# Tuning a nanobody interface against FlgN

The target is the FlgN protein from Halodesulfovibrio.

Target sequence: MRVQPMDELITLLSKQAEQIEKLESHAATLAHDPQQIQRYRCILEEKARLLSGLAHLSQPITKKMPPEKATPVQHMLNRFSQSATTSMRIGSPFYMSALLYPQDHQPGQPNDLQLFIQQLKEQE

Starting nanobody, numbered sequentially along the chain: AVQLQASGGGFVQPGGSLRLSCAASGFTVSSADFGWFRQAPGKEREFVSYINWDGSDTYYEDSVKGRFTISRDNSKNTVYLQMNSLRAEDTATYYCAALLSVRVGGKWREHPYWGQGTQVTVSS

Predicted structure:
């Protein structure tokens, strides 16, 4: 039995969002520890790497979707990927940590990826 | 309440200098990483400089390296951006931001807090 493309995409993105949350929590426990600076940076680089790959990872699924649904999804995932790629090029731990958290975001609110997943679920 | 107040902007001729200040309240600057960002009209906000919590790591965007210097003064609870050899392309609104640890859903996270911008205009 074949899963609908939108459900498959939500499952993929939800797994990635969960992994990113684990990386963020782990990085926060290492923040401001002089003995853990390199490990802290590596964890944030992994967060950025996961985000930078979302558009590509999702392509086999979005290709099964009608263009009117696929195009907005691809645009959003490309924006996440572009921001993440820029953060890695610059190499700033601040920029990597801030990925998914826009200027007006408040603690406790869903981040941009979590909000996007919720919006996809509401289309079902 | 966490607040960041950026100041020190103004009008300056090419080749001139300005020093921006980012005064923090509601937390100590030694408990946060800091970044300077800038945004020109019609352009995306871009990274300028970063200093970590103890000052051991600094980063600069390539176009400002050698001309701009980020520093902190813990006794004044303030972070600075010294801008030398200013060019027309440095014209922008400059924002400071602090990366602080907060608890979200029982887990530690890092969250960026942004100040209001200060305008820098470099014009002959």
């Amino acid at each position: 039995m074949r899963v609908q493309p939108m459900d498959e995409l939500i499952t993929l993105l939800s797994k990635q969002a969960e992994q990113i949350e684990k990386l963020e929590s782990h990085a926060a426990t290492l923040a401001h520890d002089p003995q853990q600076i390199q490990r802290y940076r590596c964890i944030l680089e992994e967060k950025a790497r996961l985000l930078s790959g979302l558009a590509h990872l999702s392509q086999p699924i979005t290709k099964k979707m009608p263009p009117e649904k696929a195009t907005p999804v691809q645009h959003m995932l490309n924006r996440f990927s572009q921001s993440a790629t820029t953060s890695m090029r610059i190499g700033s731990p601040f920029y990597m940590s801030a990925l998914l958290y826009p200027q007006d975001h408040q603690p406790g609110q869903p981040n941009d990826l979590q909000l996007f997943i919720q919006q996809l679920k509401e289309q079902e | 309440a966490v607040q960041l107040q950026a100041s020190g902007g103004g009008f300056v001729q090419p080749g001139g200098s300005l020093r921006l200040s980012c005064a923090a309240s509601g937390f100590t600057v030694s408990s946060a990483d800091f970044g300077w960002f800038r945004q020109a009209p019609g352009k995306e906000r871009e990274f300028v400089s970063y200093i970590n919590w103890d000052g051991s790591d600094t980063y600069y965007e390539d176009s400002v390296k050698g001309r701009f210097t980020i520093s902190r003064d813990n006794s004044k609870n303030t972070v600075y951006l010294q801008m030398n050899s200013l060019r027309a392309e440095d014209t922008a609104t400059y924002y400071c931001a602090a990366l602080l640890s907060v608890r979200v859903g029982g887990k530690w996270r890092e969250h960026p807090y942004w100040g209001q911008g200060t305008q820098v205009t470099v014009s002959s």

All structures here are computer models, and every effect on binding is predicted from them rather than measured.

## CDR3 and the surface around target Phe94

Round 1 changes the binder's alanine 97 to tyrosine, leucine 99 to tyrosine and valine 104 to leucine. The result is a large predicted loss. Originally, Ala97 and Leu99 both rest against target Phe94, Leu99 also meets target Ser97, and Val104 only grazes the target. The variant cannot be placed reliably, so crowding by the two new rings is only a guess. The starting sequence remains the working design.

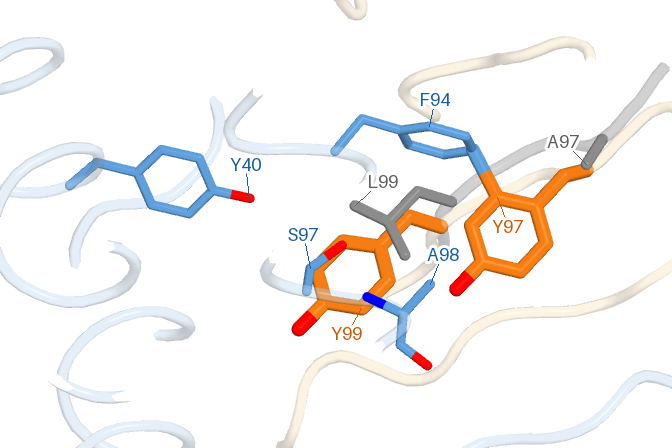
Leucine 99 to tyrosine and alanine 97 to tyrosine, with old side chains gray, new ones orange, and target Tyr40, Phe94, Ser97 and Ala98 blue. In every panel, a dashed line is a polar contact in that particular model; the description keeps to bonds found in a majority of the models.

Round 2 changes leucine 99 to tyrosine alone. This is predicted to impair binding severely, again without a trustworthy bound structure. One change is therefore enough to do the damage. The space beside target Phe94 and Ser97 probably accommodates a branched aliphatic group better than a long, rigid phenol.

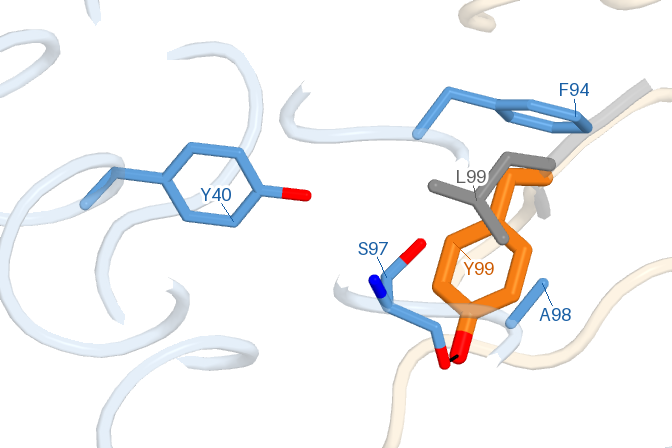
Leucine 99 to tyrosine, beside target Tyr40, Phe94, Ser97 and Ala98.

## The rim and the target's loop around Pro107

Round 3 changes serine 31 to aspartate, lysine 107 to arginine and tryptophan 108 to tyrosine. The set is predicted to be neutral and is not kept. Binder Asp31 turns a light touch on target His32 into a backbone hydrogen bond. Positions 107 and 108 only skim the helix around target Ser25, before and after, which may be why they tolerate conservative replacements.

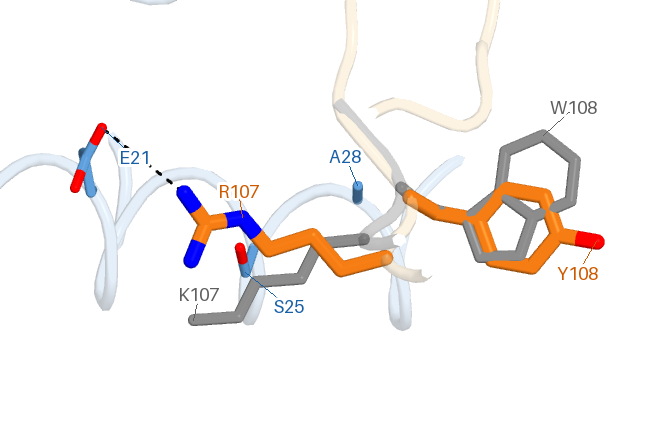
Tryptophan 108 to tyrosine and lysine 107 to arginine, near target Glu21, Ser25 and Ala28.

Round 4 changes arginine 109 to valine, histidine 111 to glutamate and proline 112 to arginine. The modelled interaction stays about as strong, and the working design stands. Val109 gives up a salt bridge to target Glu24 and a hydrogen bond to target Tyr101, while Glu111 loses the bond to the target's His105 backbone. In exchange, Arg112 hydrogen bonds to target Ser97, and binder Ser101 to the backbone of target Ala28. These effects plausibly cancel.

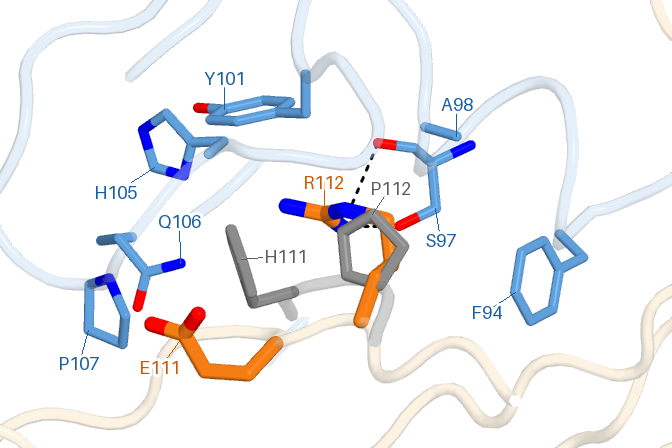
Proline 112 to arginine and histidine 111 to glutamate, with target Phe94, Ser97, Tyr101, His105 and Pro107.

## CDR2 and CDR3 across the central patch

Round 5 changes aspartate 57 to asparagine, tyrosine 59 to phenylalanine and alanine 98 to lysine. Together they are expected to hurt badly. In the working design, target Arg41 forms a salt bridge with binder Asp57 and a hydrogen bond with binder Tyr59. The changes remove that charge and hydroxyl, and put a lysine near target Phe94. Any of these could matter, but there is no dependable model of the complex to consult.

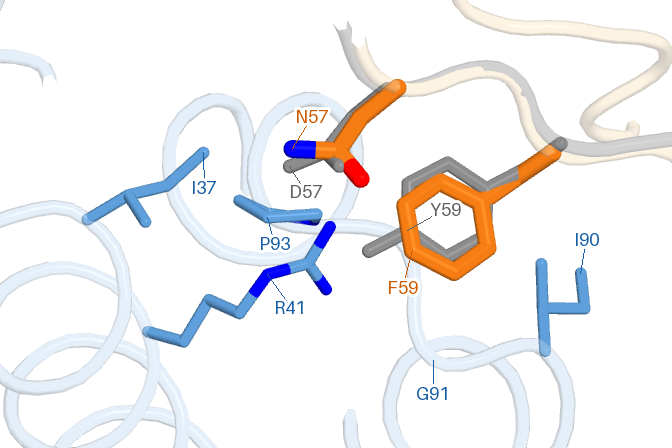
Tyrosine 59 to phenylalanine and aspartate 57 to asparagine, with target Ile37, Arg41, Gly91 and Pro93.

Round 6 changes alanine 32 to asparagine, tyrosine 59 to threonine and leucine 99 to phenylalanine. The combination is predicted to be deleterious, and its placement on the target is uncertain. Binder Ala32 has little contact to lose. Threonine may be too short to reach target Arg41, and another ring at binder position 99 may fit poorly beside target Phe94.

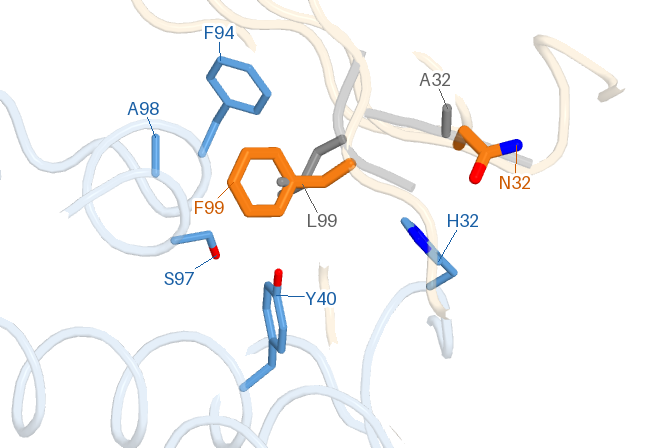
Leucine 99 to phenylalanine and alanine 32 to asparagine, near target His32, Tyr40, Phe94 and Ser97.

Round 7 changes serine 31 to aspartate, histidine 111 to lysine and proline 112 to arginine. The modelled interaction gets weaker. Much as in round 4, Arg112 bonds to target Ser97 and position 111 retains only target Pro107. Here, though, Arg112 misses target Phe94, and binder Leu99 slips off target Ser97. The binder also gathers positive charges at 109, 111 and 112, another possible reason the two rounds differ.

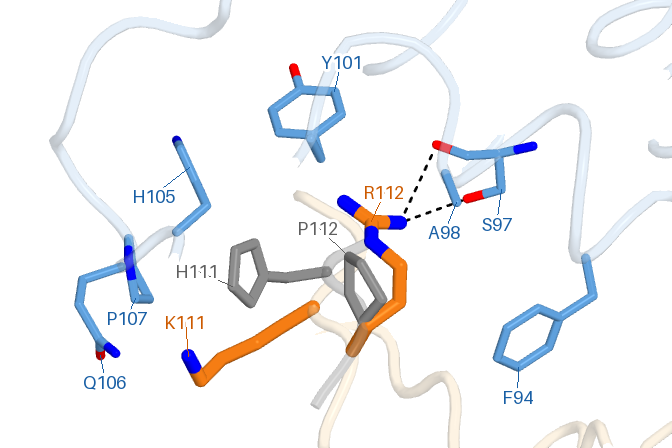
Proline 112 to arginine and histidine 111 to lysine, with target Phe94, Ser97, Tyr101, His105 and Pro107.

Round 8 changes tyrosine 50 to arginine, tyrosine 59 to leucine and valine 104 to arginine. A large predicted loss follows, with no convincing bound arrangement. Both original tyrosines lie against target Pro93, and Tyr50 also meets target Phe94. Removing both rings while adding positive charge near target Arg41 seems a poor match, although no single change is isolated.

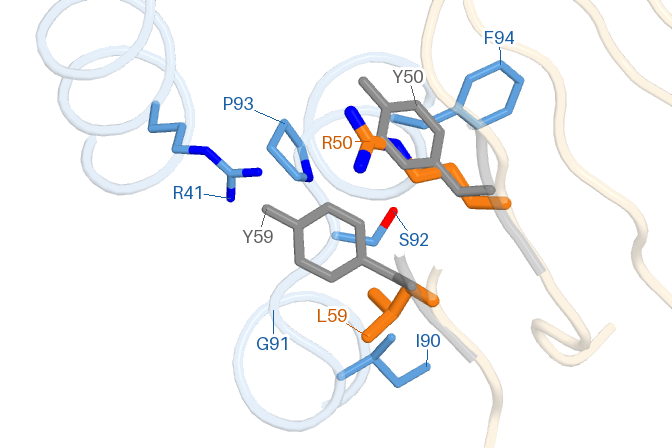
Tyrosine 59 to leucine and tyrosine 50 to arginine, facing target Arg41, Ile90, Pro93 and Phe94.

Round 9 changes alanine 32 to valine, tyrosine 50 to phenylalanine and proline 112 to leucine. Predicted binding is essentially unchanged, so none is adopted. Val32 stays peripheral. Phe50 lets go of target Pro93 and Leu112 of target Tyr101, but both still press on target Phe94. Keeping those positions hydrophobic may be enough to make the swaps tolerable.

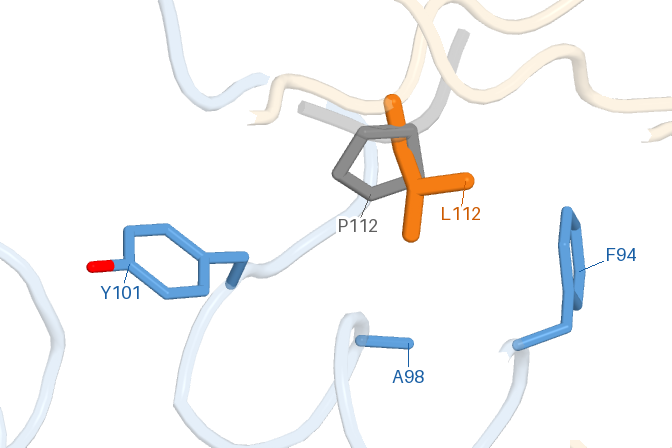
Proline 112 to leucine, beside target Phe94, Ala98 and Tyr101.

Round 10 changes only histidine 111 to valine, which is expected neither to help nor to hurt. Valine keeps target Pro107 but loses target Gln106 and the hydrogen bond to the target's His105 backbone. Meanwhile, binder Tyr113 and Trp114 pick up contacts along the same loop. The histidine appears replaceable, though it stays for now.

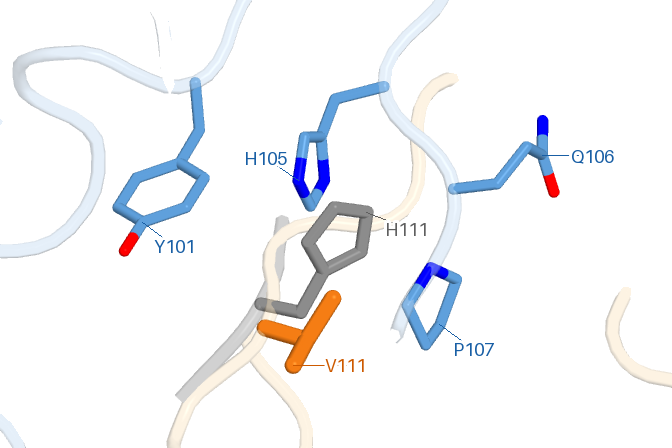
Histidine 111 to valine, with target Tyr101, His105, Gln106 and Pro107.

## Around target His32 and Tyr40

Round 11 changes aspartate 33 to leucine, tryptophan 53 to asparagine and glutamate 110 to valine. This is predicted to impair binding. Valine cannot make the hydrogen bonds that binder Glu110 forms with target Tyr40 and Ser97, and Asn53 no longer reaches target Pro34. Leu33, like the aspartate before it, only brushes the target, so it probably offers little in return.

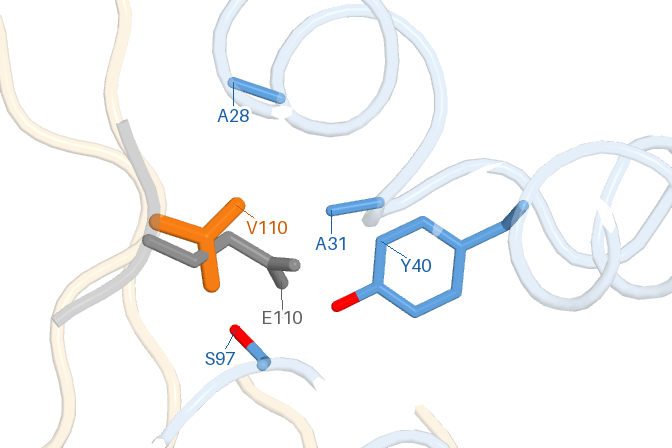
Glutamate 110 to valine, among target Ala28, Ala31, Tyr40 and Ser97.

Round 12 changes serine 101 to isoleucine. This is predicted to improve binding, and Ile101 enters the working design. The serine has no consistent partner, whereas isoleucine settles against target Ala31 and His32. The added nonpolar contact apparently outweighs a lost hydrogen bond between binder Arg109 and target Tyr101. Because the change comes alone, the gain can be assigned to it.

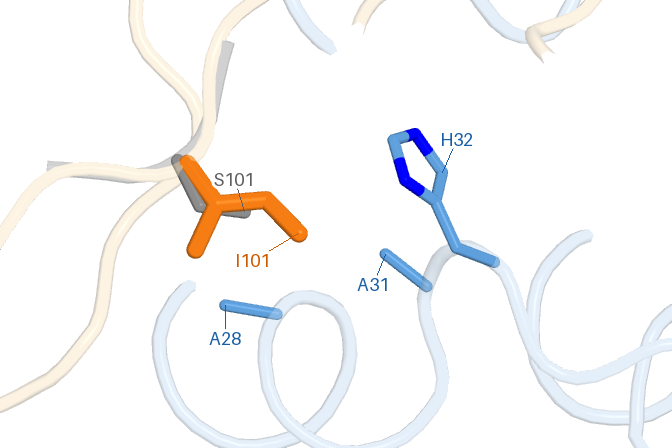
Serine 101 to isoleucine, next to target Ala28, Ala31 and His32.

Round 13 changes tryptophan 53 to asparagine, valine 104 to threonine and lysine 107 to asparagine. Against the new working design, this is a predicted loss. Asn53 keeps target His32 but loses target Pro34, and binder Ile101 also leaves His32. Thr104 still meets target Pro107 and Asn107 remains marginal, which makes position 53 the likeliest cause.

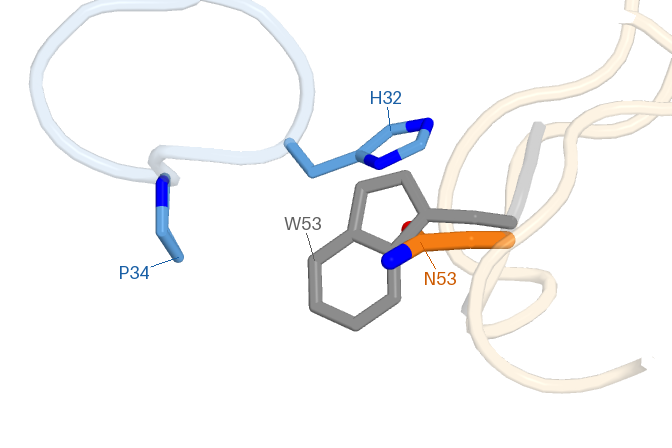
Tryptophan 53 to asparagine, with target His32 and Pro34.

Round 14 changes tryptophan 53 to serine by itself, and the modelled interaction gets much weaker. Tryptophan spans target His32 and Pro34, while serine reaches only His32. That modest difference in contacts hardly explains so large an effect, but it suggests that the site needs a side chain with more surface and reach.

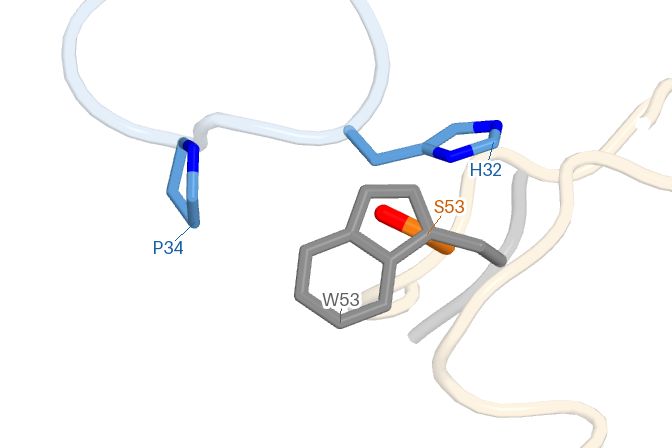
Tryptophan 53 to serine, with target His32 and Pro34.

## CDR1 and its neighbours at the aromatic patch

Round 15 changes aspartate 33 to tryptophan, tryptophan 53 to glutamine and glutamate 110 to glutamine. The set is expected to hurt. Trp33 turns glancing contact into packing against target Ile37, Tyr40, Pro93 and Phe94. However, Gln53 trades its packing for a hydrogen bond to the target's Ala31 backbone, and Gln110 keeps the bond to target Tyr40 but not to target Ser97. Those losses could mask a useful ring at binder position 33.

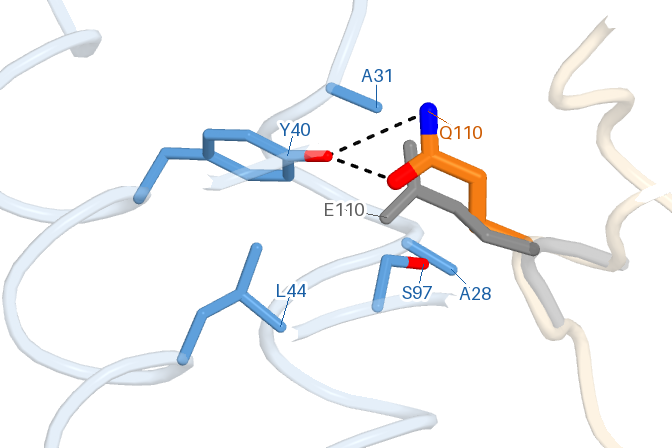
Glutamate 110 to glutamine, among target Ala28, Ala31, Tyr40, Leu44 and Ser97.

Round 16 changes serine 31 to aspartate, glycine 35 to isoleucine and histidine 111 to glutamine. The trio is predicted to be beneficial and joins the working design. Where glycine scarcely reaches the target, Ile35 lies against target Phe94 and Tyr95. Binder Trp114 gains contact with Phe94 as binder Phe37 loses it. Gln111 preserves the bond to the target's His105 backbone and also bonds to its side chain, while Asp31 remains peripheral. Either better filling or the extra hydrogen bond could account for the gain.

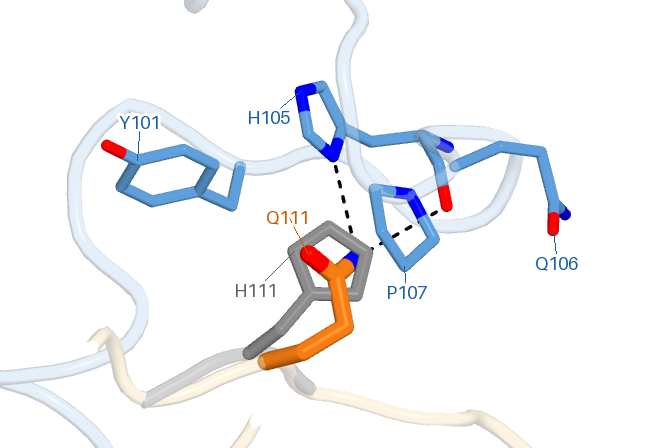
Histidine 111 to glutamine, with target Tyr101, His105, Gln106 and Pro107.

Round 17 changes aspartate 33 to phenylalanine, tryptophan 53 to arginine and aspartate 54 to serine. The modelled interaction gets stronger, and all three are kept. Phe33 replaces a barely engaged carboxylate with a ring nestled against target Tyr40, Pro93 and Phe94. Arg53 lies along target Ala31 and His32, leaving target Pro34 with a light touch from binder Ser54. Binder Tyr50 also gains a hydrogen bond to target Arg41. Packing on Pro34 is evidently dispensable here: arginine's long chain may stand in for tryptophan, or the other changes may pay for its removal.

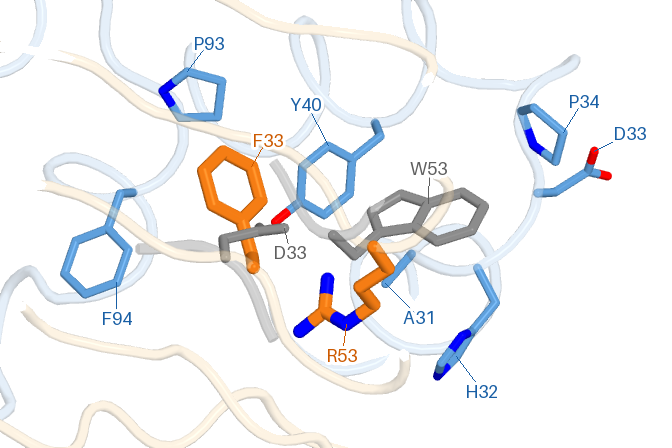
Tryptophan 53 to arginine and aspartate 33 to phenylalanine in the binder, with target Ala31, His32, Pro34, Tyr40, Pro93 and Phe94.

## The interface as a whole

The best design is the one from round 17, carrying Asp31, Phe33, Ile35, Arg53, Ser54, Ile101 and Gln111. It is predicted to bind far better than the starting nanobody, and its interface is modelled with confidence.

Final sequence: AVQLQASGGGFVQPGGSLRLSCAASGFTVSDAFFIWFRQAPGKEREFVSYINRSGSDTYYEDSVKGRFTISRDNSKNTVYLQMNSLRAEDTATYYCAALLIVRVGGKWREQPYWGQGTQVTVSS

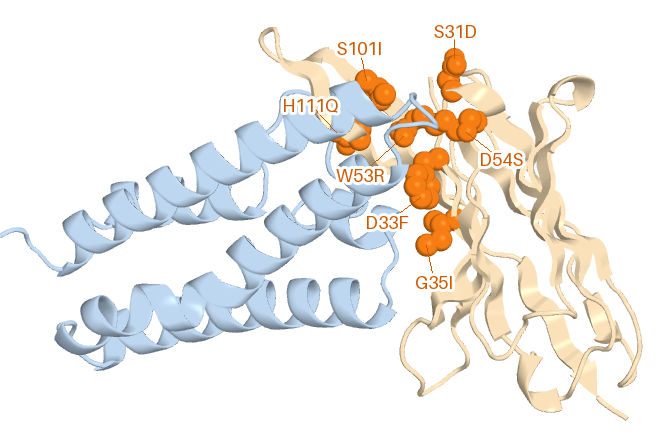
The final complex, with the target pale blue, the binder pale orange and side chains that differ from the start as orange spheres.

The predictions favor a closely fitted hydrophobic surface around target Pro93, Phe94 and Tyr95. The binder supplies it with aromatics at 33, 47, 50 and 114, branched aliphatics at 35 and 99, and a small alanine at 97. Beside target Ala31 and His32, they favor isoleucine at binder position 101, the only gain traced to a single change, and a large side chain at 53.

Among polar contacts, the favored designs keep binder Asp57 paired with target Arg41, and binder Glu110 bonded to target Tyr40 and Ser97, although neither is tested alone. Binder position 111 is more permissive, with glutamine suiting target His105 and valine tolerated.

The clearest things to avoid in the binder are tyrosine at 99 and serine at 53, each a large predicted loss on its own. More tentatively, grouped changes argue against phenylalanine at 99, asparagine or glutamine at 53, replacing Tyr59, adding positive charge at 50 or 98, and clustering it at 109, 111 and 112.